# Antibody Fv edits against a putative pre-16S rRNA nuclease

Target, a putative pre-16S rRNA nuclease from Pseudomonadota: MTQTLLAFDYGTRKIGVAAGQDDTGSAQGVATIPTPSAVAQWDKIDALIDEWQPDTLVIGLALNGAREETTLSRLARQFGKQLHTRFGRDVRYIDETLTSDAADTLIRESQPAGKRITRRRQKARDQIAAELILQTYLHEQSDT

Starting Fv, numbered sequentially along each chain: VH: QITLKESGPTLVKPTQTLTLTCTFSGFSLSTPDLGVSWIRQPPGKALEWLASIDDDDEEDYNPSLKSRLTVTKDTSKNQVVLTMTNMDPVDTATYYCARGTLYAFDYWGQGTLVTVSS VL: DIQMTQSPSSLSTSVGDRVTITCRASQDVETAVAWYQQKPGKAPKLLIYDASNLQSGVASRFSGSGSGTDFTFTISSLQPEDVATYFCQQDLYVPETFGQGTKLEIK

The predicted pose of the binder on its target:
Amino acid sequence: MTQTLLAFDYGTRKIGVAAGQDDTGSAQGVATIPTPSAVAQWDKIDALIDEWQPDTLVIGLALNGAREETTLSRLARQFGKQLHTRFGRDVRYIDETLTSDAADTLIRESQPAGKRITRRRQKARDQIAAELILQTYLHEQSDT
Amino acid sequence: QITLKESGPTLVKPTQTLTLTCTFSGFSLSTPDLGVSWIRQPPGKALEWLASIDDDDEEDYNPSLKSRLTVTKDTSKNQVVLTMTNMDPVDTATYYCARGTLYAFDYWGQGTLVTVSS
Amino acid sequence: DIQMTQSPSSLSTSVGDRVTITCRASQDVETAVAWYQQKPGKAPKLLIYDASNLQSGVASRFSGSGSGTDFTFTISSLQPEDVATYFCQQDLYVPETFGQGTKLEIK
Repeated sequence: MTQTLLAFDYGTRKIGVAAGQDDTGSAQGVATIPTPSAVAQWDKIDALIDEWQPDTLVIGLALNGAREETTLSRLARQFGKQLHTRFGRDVRYIDETLTSDAADTLIRESQPAGKRITRRRQKARDQIAAELILQTYLHEQSDT
Repeated sequence: QITLKESGPTLVKPTQTLTLTCTFSGFSLSTPDLGVSWIRQPPGKALEWLASIDDDDEEDYNPSLKSRLTVTKDTSKNQVVLTMTNMDPVDTATYYCARGTLYAFDYWGQGTLVTVSS
Repeated sequence: DIQMTQSPSSLSTSVGDRVTITCRASQDVETAVAWYQQKPGKAPKLLIYDASNLQSGVASRFSGSGSGTDFTFTISSLQPEDVATYFCQQDLYVPETFGQGTKLEIK
């Protein structure tokens, strides 16, 4: 039975979202949701759940180099609990080495000083990060 | 069919405030990852991005003009409004509103020429 | 601000000819470049986004390539309706900036 999935790249300022299906292994970025003051905008998440009707929700965990919990990974787990409580859907977690926030920080710091990335490109990067989370999850499921 | 249309005054005196309205149809700013931008083109010169507002109510402004610009939206009316204070003859240009996706401005209004003259 | 410098500033060529326009960014903008066509008195029309992707509904004779600082826009076989000004735009850094344009005419 084909499952539809949503993957979330949780961040303190925004959440990247990708959708996909387990039988095709496809992942496509579908939204970036702001999280002002680390609070998710649940009306926008409701709309995505209604649109995609996912069977499984996947959350990336930004663990440190020793694969230990970080402040961000603990917040991502809290977000996952909120998703489960609100929607009753299956919530899964995937270990990742980089998140959109970490990748964005490295790119911005290595780019010309004082240049700010456009909001549109920030959203695109967040969605690509969510795609990678979903692809990694689907790949690990197929290898087991 | 996606359309955008600019409306507002075509003649403004120096120091006055310009208010332009973009009315659009065929899409909504409740749709994720869409935005509306204001972009101007002085006669015979390059386009200049002014301001944007997106589905998340996030506003962004050209830093060189930020103190003079305000952009707002009314999602229920499919409208975006640009306000630009302290107009000067160098601000004479065709003003466009355009829909922004993550990668480009894919639909543009016809533009409105705003002349700033005594 | 990122400057986008186009070359040539104008050109005149024949129907059926291959047209090449270049755009150089003053700094690395990855693939974040779009190309637009603007006819006199009309709004710009998007042709190419993210350096090389053809916008839906745009003729396949238009193409784009490049990354980093050097970008190329090509019309494989010029048609009479292609008389216009063409310009590039970077969308990676704020403010988004546009090239000065290349005016294309037919002999």

All structures and binding effects described here are computed predictions, and none has been measured.

1. Our model estimates that heavy Phe105Tyr leaves binding about the same. In CDR-H3, the phenylalanine rests against target Arg120, and tyrosine does likewise, with no hydrogen bond to the target from its added hydroxyl. Among the shifts elsewhere, light Glu30 gains a salt bridge to target Arg108. Either aromatic ring appears to serve, and the starting design remains the current lead.

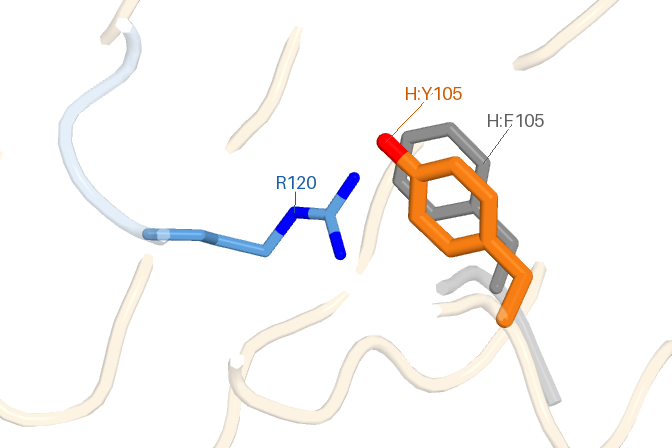
Heavy Phe105Tyr beside target Arg120, with the old side chain in gray, the new one in orange and the target in blue. Throughout, dashed lines are the polar contacts of just the one model drawn; only those that persist from model to model count as bonds in the text.

2. Provided heavy Asp33Asn is present, the binder's hold on the target is predicted to tighten. This CDR-H1 residue keeps its hydrogen bond to target Gln127 and adds one to the backbone of target Val30. Asparagine is close to aspartate in size, but its amide can donate hydrogen bonds as well as accept them, which probably suits an exposed stretch of backbone. Light Tyr93 also comes into contact with target Pro112. The mutant becomes the current lead.

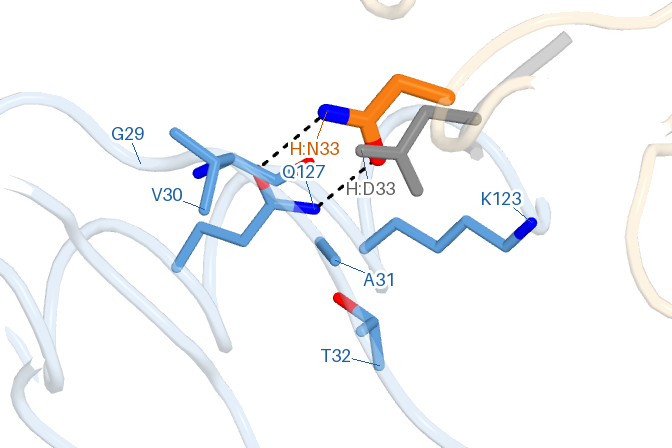
Heavy Asp33Asn with target Val30, Ala31, Thr32, Lys123 and Gln127.

3. Computed for heavy Asp56Lys: much weaker binding to the target. In the current lead, this CDR-H2 aspartate lies against target Pro34 and forms salt bridges with target Lys44, Arg119 and Lys123. Lysine retains only the proline contact, and heavy Pro32 loses touch with target Ala31. A positive charge placed among these basic side chains is probably repelled, a penalty beyond simply removing the acid. The edit is dropped.

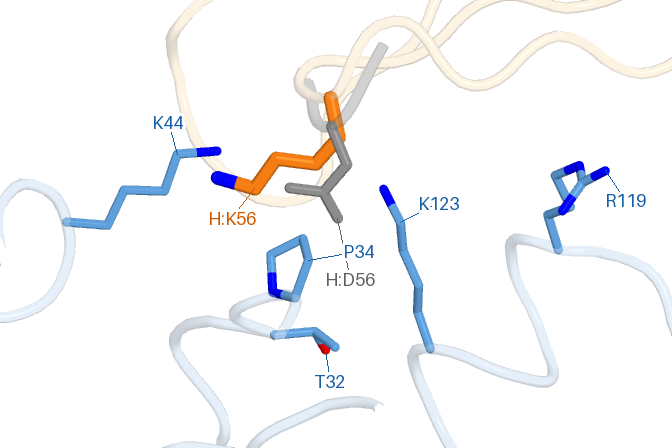
Heavy Asp56Lys with target Pro34, Lys44, Arg119 and Lys123.

4. Our model estimates that light Asp91Glu makes little difference to binding. The CDR-L3 aspartate pairs with target Arg120 and Arg121, while its backbone hydrogen-bonds to target Thr118. The longer glutamate keeps the backbone bond and the Arg121 bridge but gives up Arg120, and light Ala32 no longer meets target Arg121. The retained contacts seem sufficient, and the current lead stays as it is.

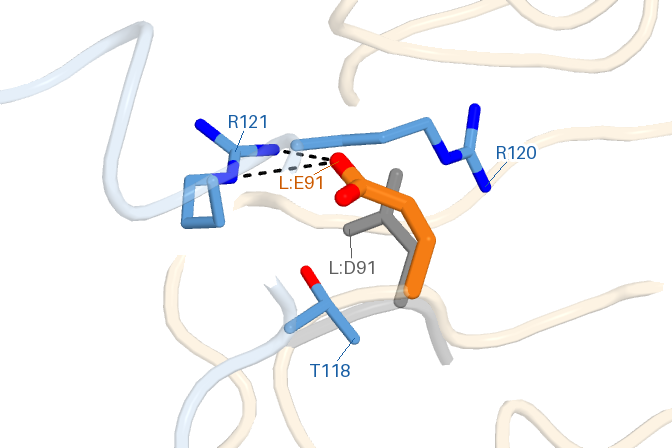
Light Asp91Glu with target Thr118, Arg120 and Arg121.

5. With light Leu92Ser present, the binder's grip is expected to hold about steady. Serine gives up the CDR-L3 leucine's contacts with target Ile117 and Arg121, but the main-chain hydrogen bond with target Thr118 survives. Target Arg121 also loses its contact with heavy Tyr103 and trades its salt bridge with light Asp91 for one with light Glu30. This suggests that the backbone matters more here than the side chain. The edit is not kept.

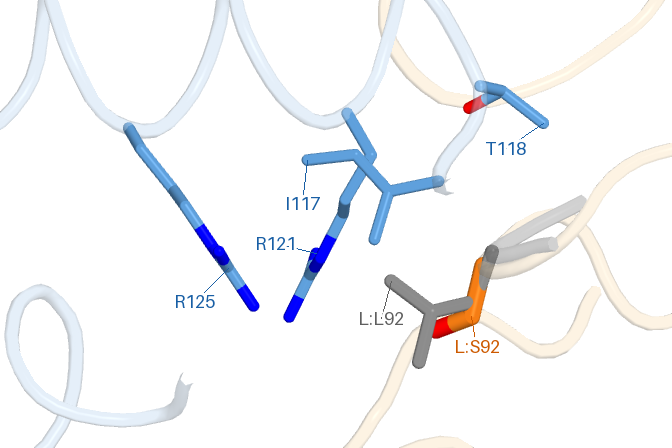
Light Leu92Ser with target Ile117, Thr118, Arg121 and Arg125.

6. Computed for light Glu96Tyr: essentially unaltered binding. Tyrosine still touches target Thr118 from CDR-L3 but cannot make the glutamate's salt bridge with target Arg120. That arginine gains a salt bridge to heavy Asp54 and a hydrogen bond to heavy Ser37, while losing its bond to the backbone of heavy Thr101. Heavy Asp56 also parts from target Pro34 and Lys44. The gains and losses may roughly cancel, and the current lead is unchanged.

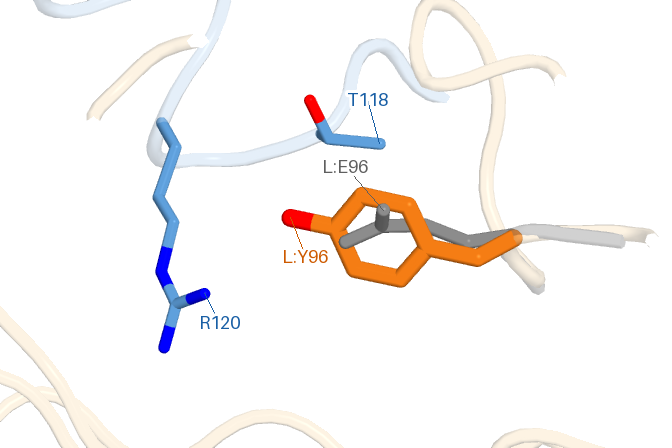
Light Glu96Tyr with target Thr118 and Arg120.

7. Our model estimates that heavy Pro32Phe boosts binding. Proline at this CDR-H1 position reaches only target Ala31, on a strand. Phenylalanine keeps that contact and extends to target Lys44 and Leu48, on a helix. The larger ring probably helps by covering a nonpolar patch formed by the alanine, the leucine and the hydrocarbon part of the lysine. This mutant, which also carries heavy Asp33Asn, becomes the current lead.

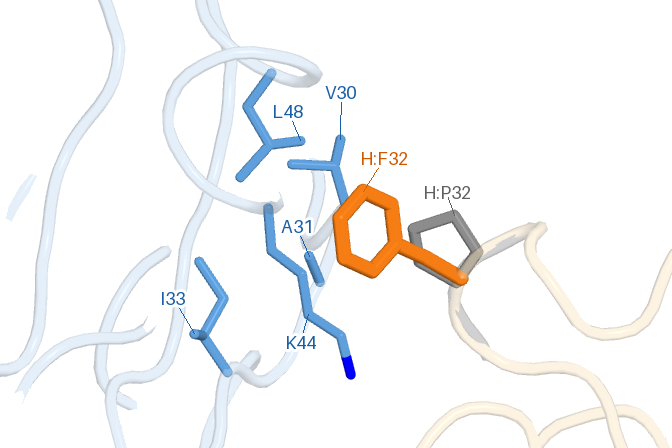
Heavy Pro32Phe with target Val30, Ala31, Ile33, Lys44 and Leu48.

8. Provided heavy Asp56Leu is present, the predicted hold on the target stays much the same. Leucine forfeits the salt bridges to target Lys44 and Lys123 and instead nestles against target Thr32, Pro34 and Lys123. Nearby, target Arg119 gains a hydrogen bond to the backbone of heavy Glu59 and a salt bridge to heavy Asp60. The acid thus looks replaceable, which supports repulsion as the trouble with lysine at this position. The edit is not carried forward.

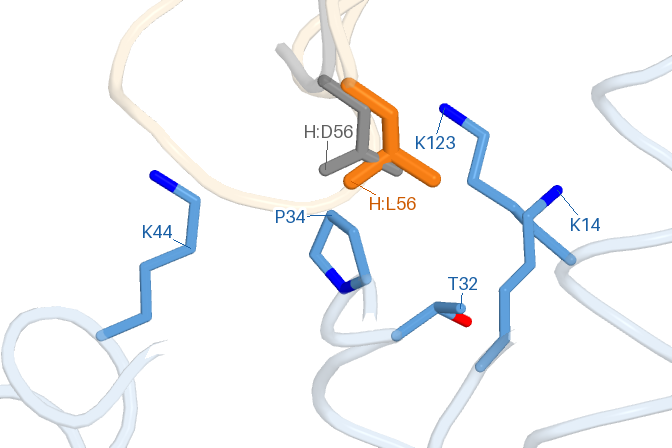
Heavy Asp56Leu with target Thr32, Pro34, Lys44 and Lys123.

9. Computed for heavy Thr101Asp: no appreciable change in binding. This CDR-H3 residue hydrogen-bonds to target Arg120 through its backbone, both before and after the edit. The new carboxylate forms no salt bridge with the target, so extra negative charge seems to bring little without a partner in reach. The current lead keeps threonine.

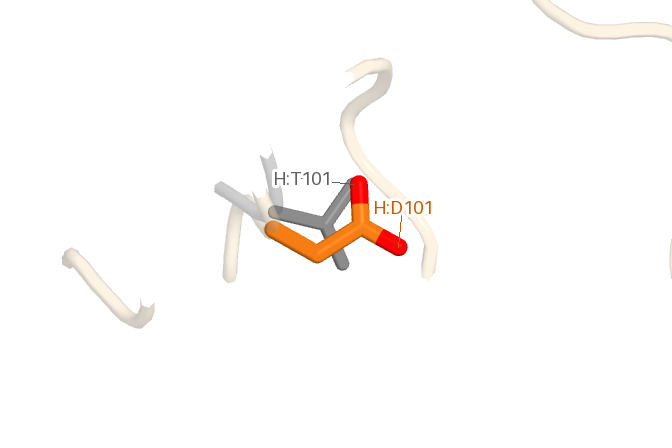
Heavy Thr101Asp, with no target residue close enough to be drawn.

10. Our model estimates that heavy Asp56Asn strengthens binding. Asparagine stays against target Pro34 and replaces the salt bridges to target Lys44 and Lys123 with hydrogen bonds to Lys44 and the backbone of target Thr32. Along the loop, the backbones of heavy Asp55 and heavy Glu59 gain bonds to target Lys44 and Arg119 respectively, while heavy Glu58 loses a salt bridge to that arginine. The likely advantage is a short, neutral amide that can donate a hydrogen bond to the target's strand, which neither aspartate nor leucine offers. The mutant becomes the current lead.

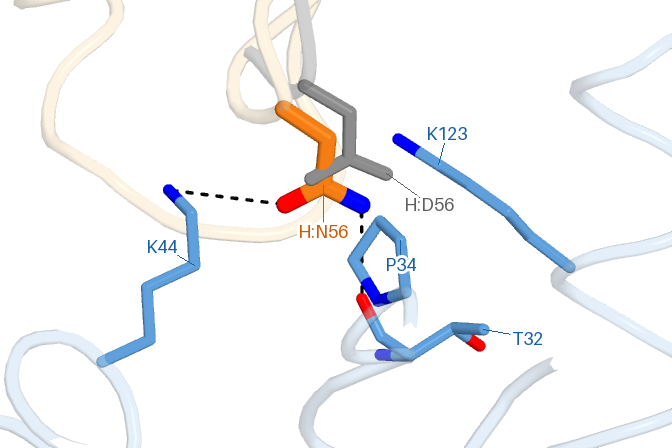
Heavy Asp56Asn with target Thr32, Pro34, Lys44 and Lys123.

11. With heavy Thr101Val in place, the binder's modelled grip neither tightens nor loosens appreciably. Valine has threonine's branched shape without the hydroxyl, and it preserves the backbone bond to target Arg120. The backbone of heavy Leu102 now bonds to that arginine too. As with aspartate here, the side chain appears to matter little, and the edit is set aside.

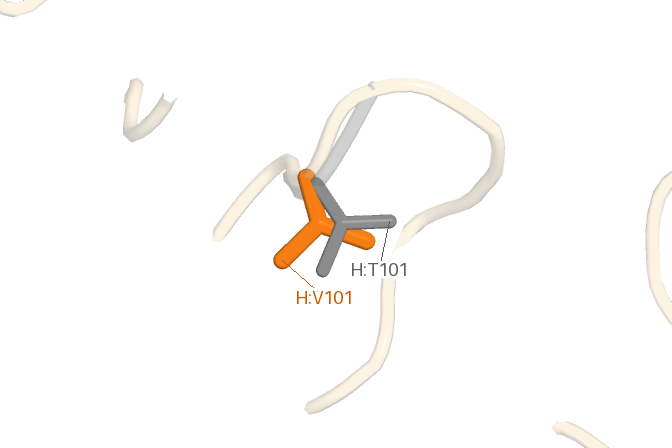
Heavy Thr101Val, with no target residue near enough to appear.

12. Computed for heavy Asp60Gln: binding on a par with the current lead. The CDR-H2 aspartate forms salt bridges with target Arg116 and Arg119. Glutamine loses them, but stays against Arg119 and hydrogen-bonds to its backbone. The new bond may offset the lost charge pairing, which is often worth little where water competes for it. Aspartate is retained.

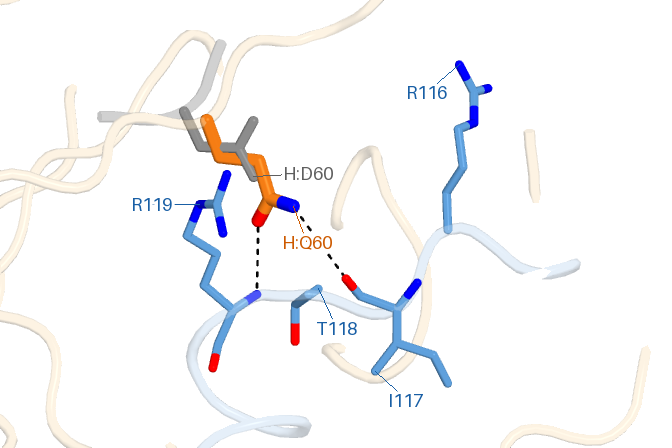
Heavy Asp60Gln with target Arg116, Ile117, Thr118 and Arg119.

13. Our model estimates that heavy Asn33Phe greatly diminishes binding. The ring lies across target Val30, Ala31, Thr32 and Gln127, but the hydrogen bonds to Gln127 and the Val30 backbone disappear. It probably covers polar groups without giving them a partner, and its bulk may crowd the strand. Phenylalanine is favored next door at heavy position 32, so adjacent positions can call for very different chemistry. The edit is dropped.

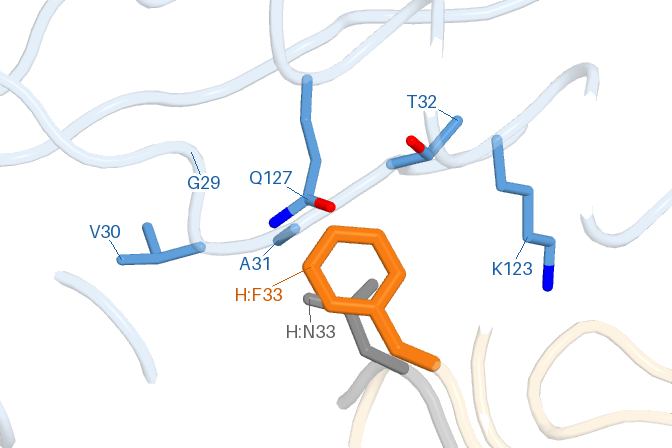
Heavy Asn33Phe with target Val30, Ala31, Thr32, Lys123 and Gln127.

14. Provided heavy Glu58Ala is present, the binder's hold is expected to remain about level. In the current lead, this CDR-H2 glutamate leans on target Arg119 without forming a salt bridge. Alanine keeps the contact, suggesting that the outer part of the side chain contributes little. The current lead stands.

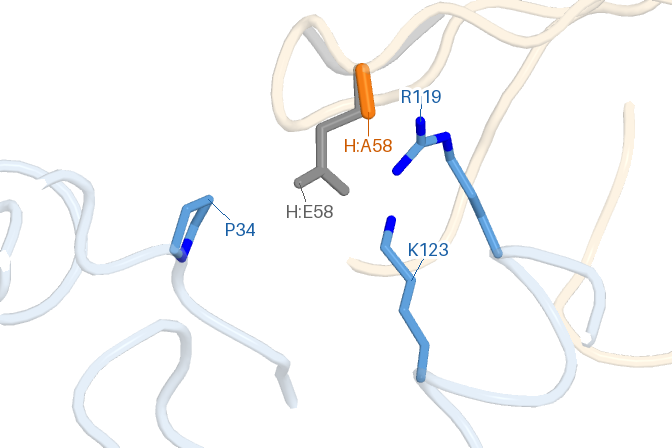
Heavy Glu58Ala with target Pro34, Arg119 and Lys123.

The best design overall is mutant 10, which carries heavy Pro32Phe, Asp33Asn and Asp56Asn with an unchanged light chain. It is predicted to bind far better than the starting design, and its interface is modelled with confidence.

Final Fv: VH: QITLKESGPTLVKPTQTLTLTCTFSGFSLSTFNLGVSWIRQPPGKALEWLASIDDNDEEDYNPSLKSRLTVTKDTSKNQVVLTMTNMDPVDTATYYCARGTLYAFDYWGQGTLVTVSS VL: DIQMTQSPSSLSTSVGDRVTITCRASQDVETAVAWYQQKPGKAPKLLIYDASNLQSGVASRFSGSGSGTDFTFTISSLQPEDVATYFCQQDLYVPETFGQGTKLEIK

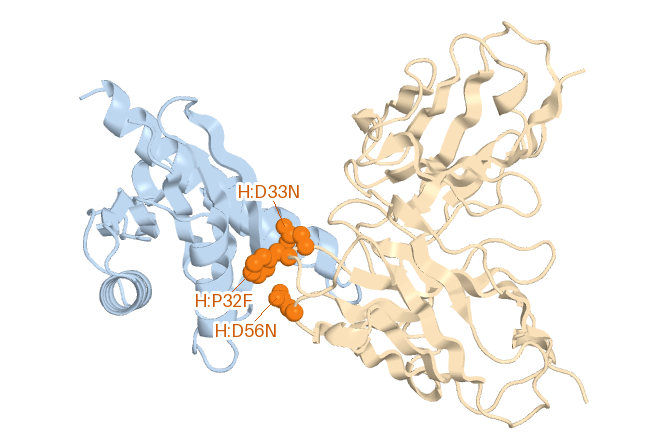
The final complex, with the target in pale blue, the binder in pale orange and the side chains from heavy Pro32Phe, Asp33Asn and Asp56Asn as orange spheres.

Along the target strand from Val30 to Pro34 and its neighboring helix, the predictions favor closely matched side chains. An aromatic ring at heavy position 32 covers target Ala31, Lys44, Ala47 and Leu48. Small neutral amides at heavy positions 33 and 56 hydrogen-bond to the strand's backbone, and to target Gln127 and Lys44 respectively.

Most of the remaining interface holds the target's basic stretch from Lys115 to Arg125. Heavy Asp54, Asp55 and Asp60 and light Glu30, Asp50, Asp91 and Glu96 supply salt bridges. Heavy Leu102, Tyr103 and Phe105 and light Tyr93 supply nonpolar surface, while heavy Thr101 and light Leu92 and Val94 bond through their backbones. The single edits tried in this region leave predicted binding about level, though many of its positions are untested.

The predictions argue against a positive charge at heavy position 56 and a bulky nonpolar ring at heavy position 33. Although the target site is rich in lysine and arginine, they favor a well-placed amide over an acid at both positions.